The starting design is a 123-residue nanobody whose three binding loops sit against a patch of helices and loops on YajD, a putative HNH nuclease from Bacillota.

Target sequence: MFNFYKTSVWKSRREKILRRDKYCCRECKRYGKNREATTVHHVNPLEDYPQWRLESWNLISLCGKCHEKMHDRITDKLTALGLQWVERVERMKKIG

Starting nanobody: EVQLLESGGGEVQPGGSLRLSCAASGFTFMLYYMSWYRQAPGKQREWVSTISLLGGADYAESVKGRFTISRDNAKNTLYLQMSSLRAEDTAVYYCAREKRFLRSYTPSAYDVWGQGTLVTVKP

Modelled complex:
């Protein structure tokens, strides 16, 4: 079974995103808090948009708590918070 | 297969109300802006309303205050509640999926359309 998250290309991109985000959770930073990021999140989900899996505009660093808030645990659908990030990155991408 | 299917059209007297539904399938509904358009006989399709991912709504001036767009992401369904209907609201109503990154409200910004549902407001 192919696992994208174990590939060298993902590990390299993950580190680039963490450095971009100064190893801080971007969601916590919106509220003036500095919390260490532990994961890099695909804003538009990997399953729905595999063509954007390595696009830096689609990737954000998150702490574990904020990462858990992006998807409903039971349905695996994006929460309101997850959808806010979808709109936010889309606005940024549209300018390019 | 990506599909949009409208329902809820019919005949109504002036001042009446109707609720249109649009069932979506074959795509991740919650990731798309959705819109209603209408087309009266002999006229071009006219934008009616658009709803964002989070429920923010915008309306054509001619329907503002009378129509309410809504969505239920759990049911993959778009709605249009129409009230205070007038003869000039008579048209075929279409739901449409907006292309990602093209928030323009022109027909060319939409890549999937339903077949339409007829609303007739008697004179």
């Amino acid at each position: 079974m192919f696992n994208f998250y174990k590939t060298s290309v993902w590990k390299s991109r993950r580190e680039k995103i963490l450095r971009r985000d100064k190893y801080c959770c971007r969601e916590c930073k919106r509220y003036g808090k500095n919390r260490e990021a532990t994961t890099v999140h695909h804003v538009n989900p990997l399953e729905d948009y595999p063509q954007w899996r390595l696009e830096s505009w689609n990737l954000i660093s998150l702490c574990g708590k904020c990462h858990e808030k992006m998807h409903d645990r039971i349905t695996d659908k994006l929460t309101a918070l997850g959808l806010q990030w979808v709109e936010r990155v889309e606005r940024m991408k549209k300018i390019g | 297969e990506v599909q949009l299917l409208e329902s809820g059209g019919g005949e109504v007297q002036p001042g009446g109300s109707l609720r249109l539904s649009c069932a979506a399938s074959g795509f991740t509904f919650m990731l798309y802006y959705m819109s209603w358009y209408r087309q009266a006989p002999g006229k071009q399709r006219e934008w009616v309303s658009t709803i964002s991912l989070l429920g923010g709504a915008d309306y054509a001036e001619s329907v503002k205050g009378r129509f309410t767009i809504s969505r239920d992401n759990a049911k993959n369904t778009l709605y249009l509640q129409m009230s205070s209907l007038r003869a000039e609201d008579t048209a075929v109503y279409y739901c449409a999926r907006e292309k990602r990154f093209l928030r323009s409200y022109t027909p060319s910004a939409y890549d999937v359309w339903g077949q339409g549902t007829l609303v007739t407001v008697k004179p």

All structures and effects on binding described here are computed predictions, not laboratory measurements. Residues are numbered sequentially along each chain, without an antibody numbering scheme.

In the nanobody's CDR1, T28, Y32 and Y33 hydrogen-bond to target D48, Y49 and E87 respectively, while M30 and L31 supply packing. In CDR2, L53 and L54 lie along the target helix between A80 and E87. In CDR3, R100 and R103 form salt bridges with target E90, and F101 rests against the target's tryptophans W52 and W57. Each step mutates the current lead, the best design so far.

The first step combines T28I and L54F, and the predicted verdict on binding is strongly unfavorable. Isoleucine lacks the hydroxyl that T28 offers target D48, and phenylalanine may be too bulky for the place L54 fills against target A80, L83 and Q84. The variant has no reliable modelled pose, so neither explanation can be singled out.

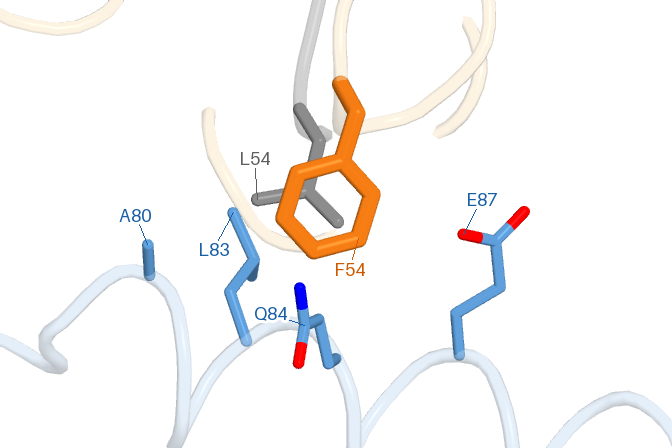
L54F beside target A80, L83, Q84 and E87, with the old side chain in gray, the new one in orange and target residues in blue. Dashes in these pictures mark polar contacts in a single prediction; the text counts only contacts that most of the models share.

The Y33F variant is predicted to bind less tightly than the current lead. The new ring lies against target E87, but without a hydroxyl it cannot hydrogen-bond to it. In this setting, packing appears not to repay the lost bond.

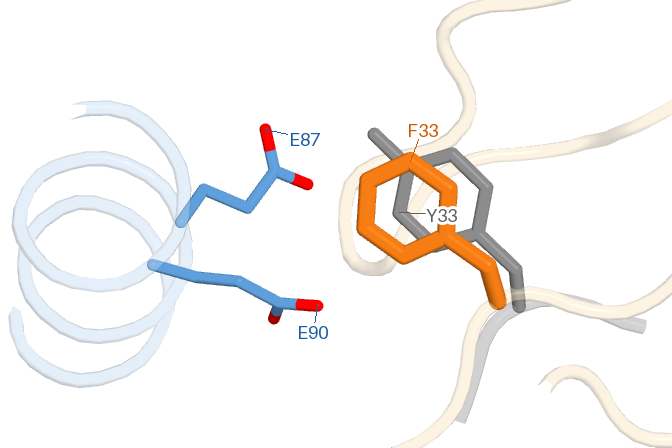
Y33F beside target E87 and E90.

Y32E with R100K yields a binder expected to grip far less firmly, and no dependable pose emerges. In the lead, Y32 bonds to target Y49, while R100 bonds to target N44 and Y49, leans on W52 and pairs with E90. Lysine keeps the charge but lacks arginine's flat, many-donor head, and glutamate adds negative charge near an acidic surface. Either could contribute.

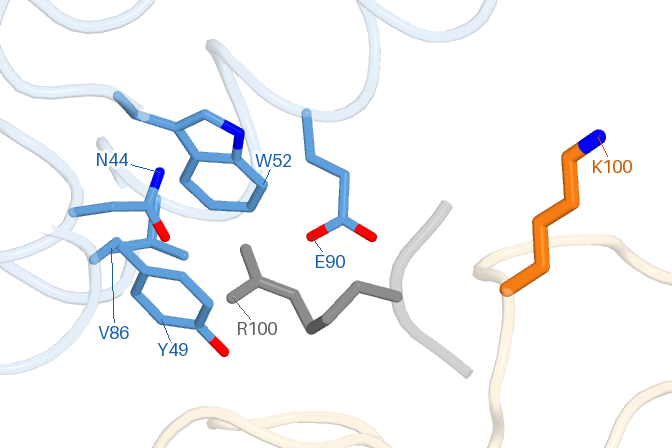
R100K laid onto the earlier design's pose, among target N44, Y49, W52, V86 and E90.

The L102S change is predicted to help binding. The leucine in CDR3 has no lasting contact with the target, whereas S102 hydrogen-bonds through its backbone to target K94. The smaller, polar side chain may let the loop settle more favorably. This variant becomes the current lead.

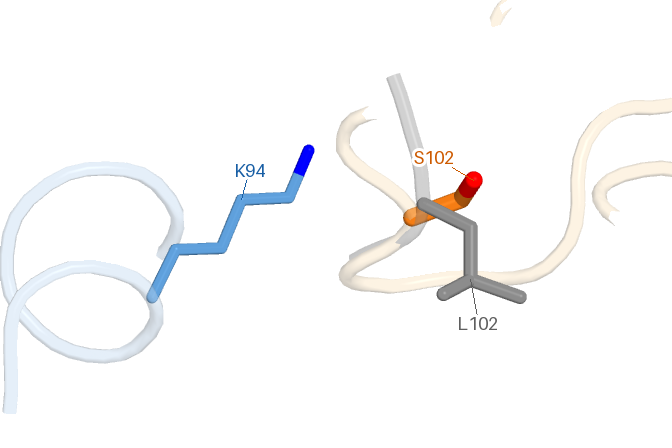
L102S beside target K94.

With R100Y included, the binder is expected to fall far short of the current lead, and it cannot be placed on the target with confidence. Tyrosine could in principle pack against target W52, but it cannot form a salt bridge with E90. Arginine's combination of charge and multiple hydrogen bonds is probably what this site needs.

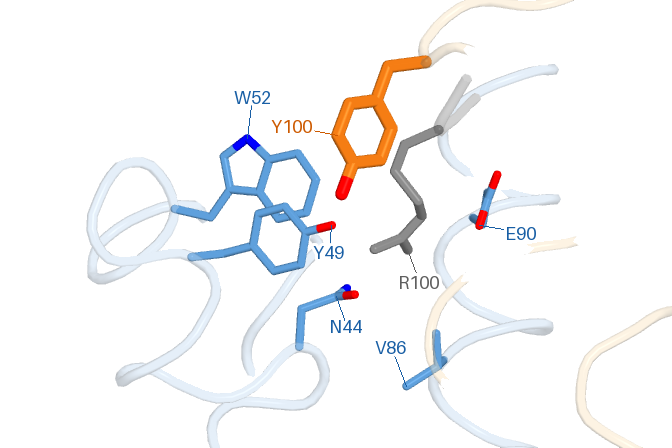
R100Y laid onto the earlier design's pose, among target N44, Y49, W52, V86 and E90.

F101R is computed to disfavor complex formation strongly. In the lead, the phenylalanine nestles among target W52, W57, E90, K93 and K94. Arginine still touches both tryptophans, keeps the backbone bond to E90 and adds a bond to the backbone of target V89, but it loses the packing against E90, K93 and K94. A hydrophobic ring seems to be worth more here than an extra polar bond.

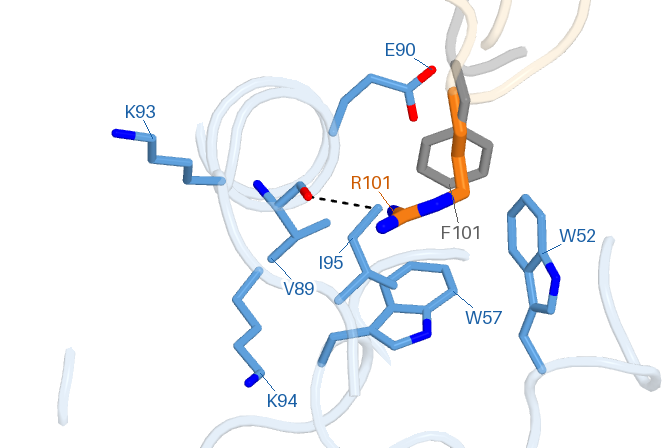
F101R among target W52, W57, V89, E90, K93, K94 and I95.

For L31V together with F101D, the predicted verdict is strongly unfavorable, with no trustworthy pose. Valine shortens a side chain that reaches target D48, Y49 and V86. Aspartate removes the ring from the target's tryptophans and would put an acid near E90. The latter looks more disruptive, though this step cannot separate the two.

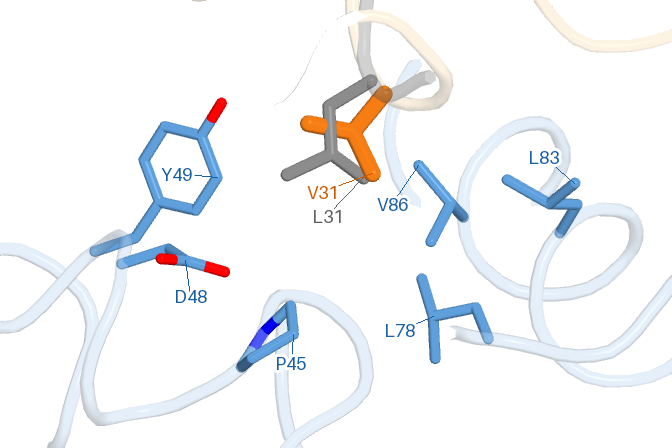
L31V among target P45, D48, Y49, L78, L83 and V86.

The variant carrying M30Q and E98M is predicted to bind more tightly than the current lead. M30 lies against target K77, L78 and L83. Glutamine keeps the packing with L78 and L83 and adds a hydrogen bond to the L78 backbone. Binder position 98 makes no stable target contact before or after, although removing its negative charge may suit the acidic site. The credit belongs to the pair, and both are carried forward.

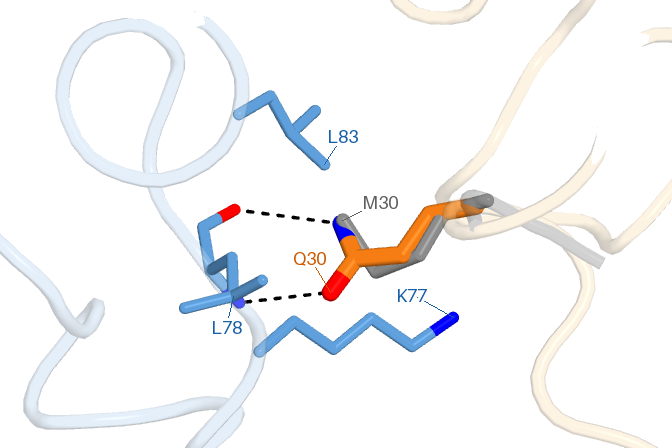
M30Q beside target K77, L78 and L83.

L54K with F101Y yields a binder modelled to grip far less firmly, and its placement is uncertain. Lysine brings a charge to the largely nonpolar contact with target A80, L83 and Q84, while tyrosine adds a hydroxyl that may fit poorly by target W52 and W57. Either mutation, or both, could be responsible.

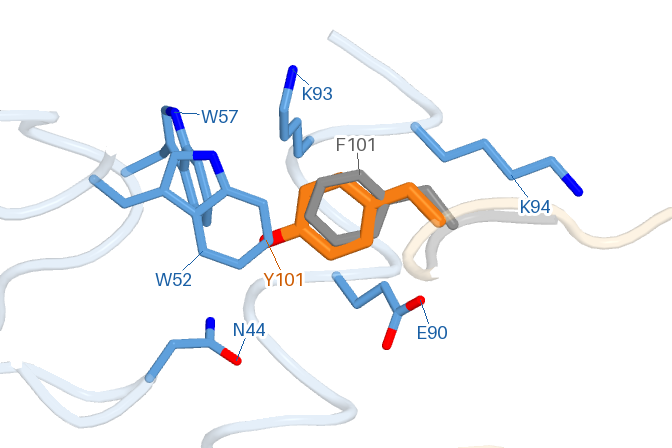
F101Y among target N44, W52, W57, E90, K93 and K94.

The L53E change severely hurts predicted binding. Leucine covers target V86 and E87 and bonds to E87 through its backbone. Glutamate gives up that bond and the V86 contact, and places its carboxylate near those of target E87 and E90. Binder Y33 also loses its bond to E87. Charge repulsion and lost hydrophobic packing are the likely causes.

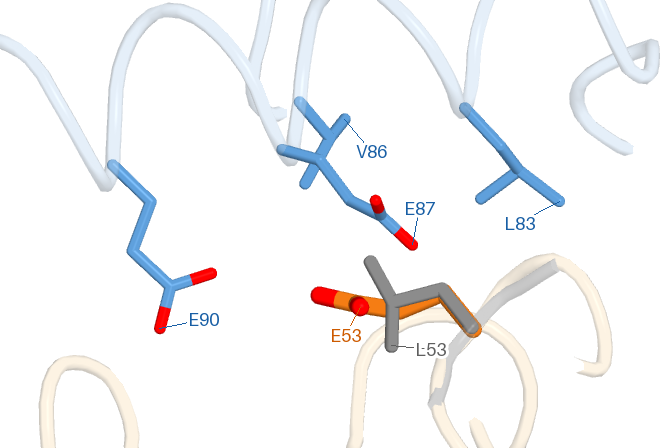
L53E beside target L83, V86, E87 and E90.

With Y33K, S52N and S102E included, the binder is expected to trail the current lead by a wide margin. Lysine might seem a natural partner for the acidic helix, yet K33 only grazes target E90, and the tyrosine's bond to E87 is gone. Binder N52 and L54 gain packing against E87, apparently too little to compensate. E102, like the serine before it, just brushes target E90, but now with a like charge.

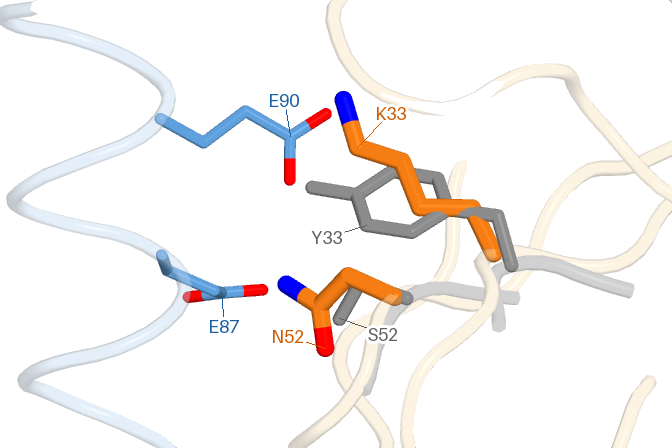
Y33K and S52N beside target E87 and E90.

Together, Y32A, S52K and G56S are predicted to favor complex formation. The mutated residues' own contacts do not explain why: A32 loses the bond to target Y49, K52 only skims E87, and S56 makes no steady contact. Elsewhere, binder L54 gains packing and a backbone bond with target E87 and F101 reaches target I95, while Y33 loses its bond to E87 and R100 its packing against Y49. A small shift in seating, perhaps aided by the lysine's charge, may account for the gain. All three mutations enter the lead.

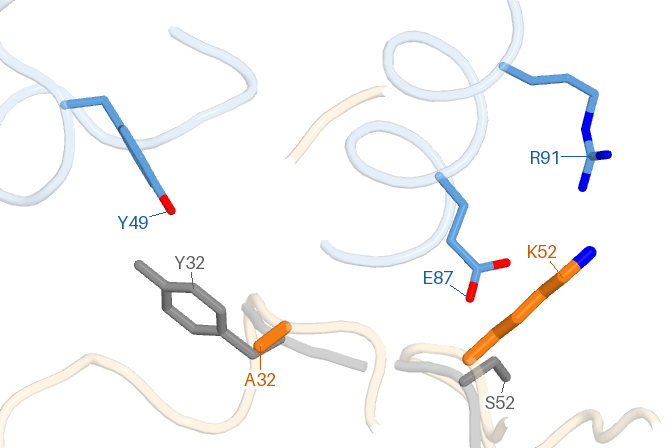
S52K and Y32A with target Y49, E87 and R91.

Looking at Y33F with K52Y, the predicted verdict is favorable, and both are kept. F33 extends the ring's packing from target E87 to E90, while binder position 52 remains at the fringe of E87. Binder R103 replaces F101 against target I95, and L31 and L54 lose packing with target Y49 and E87 respectively. Y33F alone was unfavorable earlier, but by now its hydrogen bond is already gone, so the hydroxyl is plausibly dispensable. K52Y may also contribute.

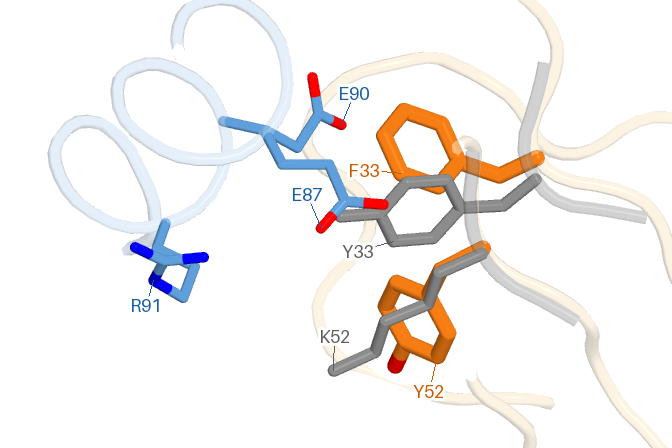
Y33F and K52Y beside target E87, E90 and R91.

The variant with Y52H and L53Y is predicted to bind much less tightly than the current lead. Locally it looks attractive: H52 rests on target E87, and Y53 keeps the leucine's packing partners while bonding to target E90 and the E87 backbone. Binder R103 also regains its salt bridge with E90. However, binder L31 trades target P45 and D48 for Y49 and L78, and F33 leaves E87. The larger residue at 53 may displace CDR1, but the contacts do not clearly explain so large a loss.

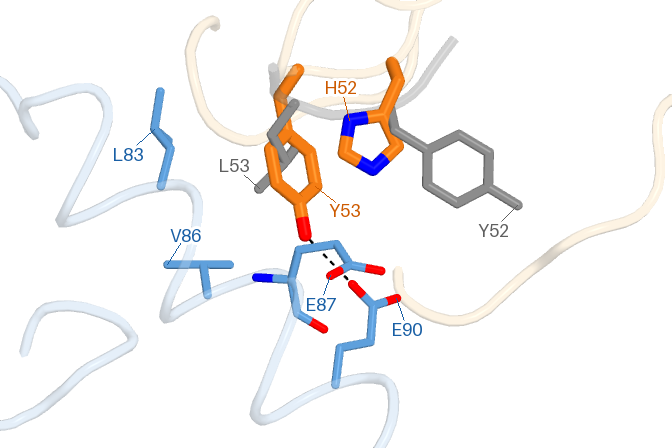
L53Y and Y52H beside target L83, V86, E87 and E90.

L54F with R100Y yields a binder expected to hold the target far more weakly, with no convincing pose. The pair replaces both the leucine against target A80, L83 and Q84 and the arginine linking target N44, Y49 and E90. R100Y was already very damaging alone, so this step says little about L54F.

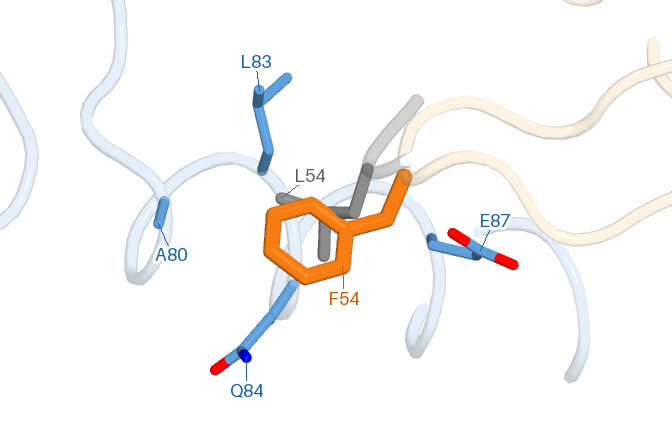
L54F beside target A80, L83, Q84 and E87.

Combining L53Y and F101H greatly hurts predicted binding and leaves the pose unresolved. Tyrosine adds bulk where L53 meets target L83, V86 and E87, and histidine offers the target's tryptophans a smaller, more polar ring. Their separate costs are unknown.

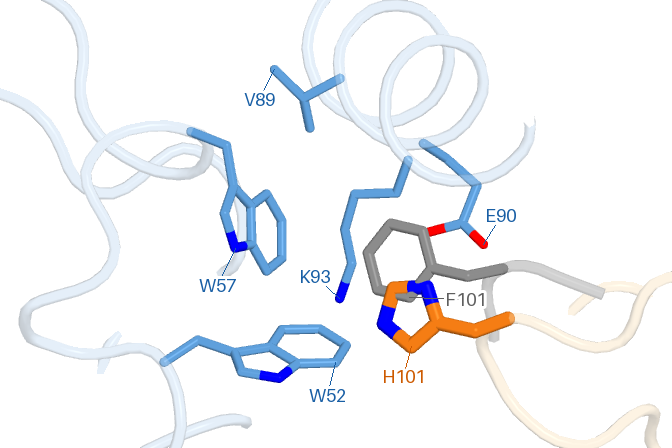
F101H among target W52, W57, V89, E90 and K93.

With L31F and F101Y included, the binder is expected to underperform the current lead badly, again without a reliable pose. Phenylalanine may crowd the space L31 occupies against target P45, D48 and V86, and the tyrosine hydroxyl may be hard to accommodate by the tryptophans. Neither mutation is kept.

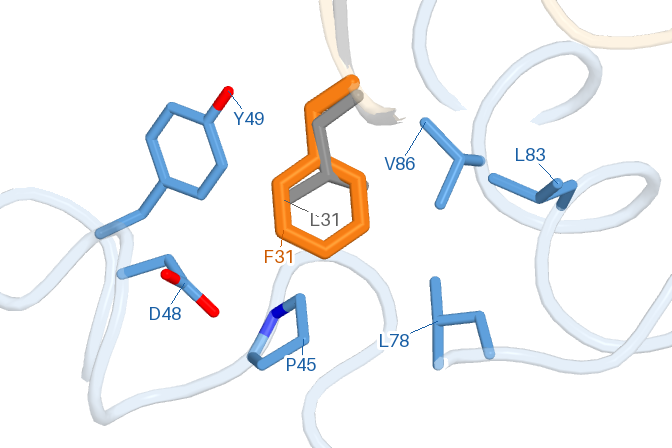
L31F among target P45, D48, Y49, L78, L83 and V86.

The best design overall is therefore the lead formed by adding Y33F and K52Y. It differs from the start by M30Q, Y32A, Y33F, S52Y, G56S, E98M and L102S, and it is predicted to bind far better, with a confidently modelled interface.

Final nanobody: EVQLLESGGGEVQPGGSLRLSCAASGFTFQLAFMSWYRQAPGKQREWVSTIYLLGSADYAESVKGRFTISRDNAKNTLYLQMSSLRAEDTAVYYCARMKRFSRSYTPSAYDVWGQGTLVTVKP

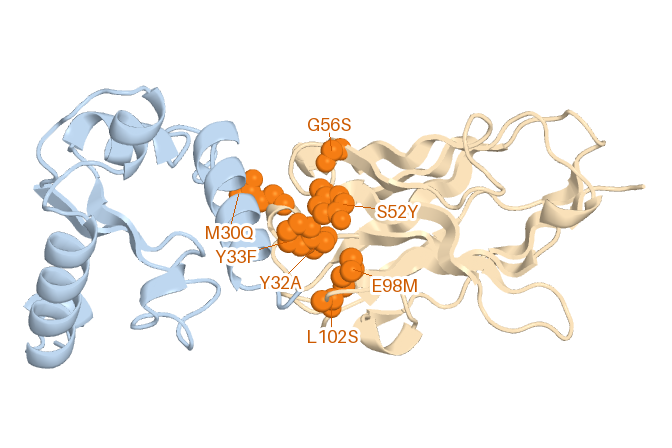
The whole final complex, with the target in pale blue, the binder in pale orange and the side chains that differ from the start as orange spheres.

Against this target, the predictions favor two anchors in CDR3: arginine at 100, linking target N44, Y49, W52 and E90, and phenylalanine at 101, packed against target W52, W57, E90 and K93. They also favor leucines at 31, 53 and 54 along the target's L83 to E87 stretch and its neighbors. The evidence is most direct for 53, 100 and 101, since L31, L54 and the hydrogen-bonding T28 are changed only alongside other residues.

The predicted gains come from around this core. Serine at 102 helps by itself. Glutamine at 30, bonding to the target backbone, and phenylalanine at 33, once the tyrosine's bond is lost, belong to favorable combinations, and positions 32, 52, 56 and 98 allow some variation. The predictions argue against placing an acid near target E87 and E90, against replacing either anchor, and, less certainly, against exchanging the leucines for aromatic rings, even where a substitution adds hydrogen bonds.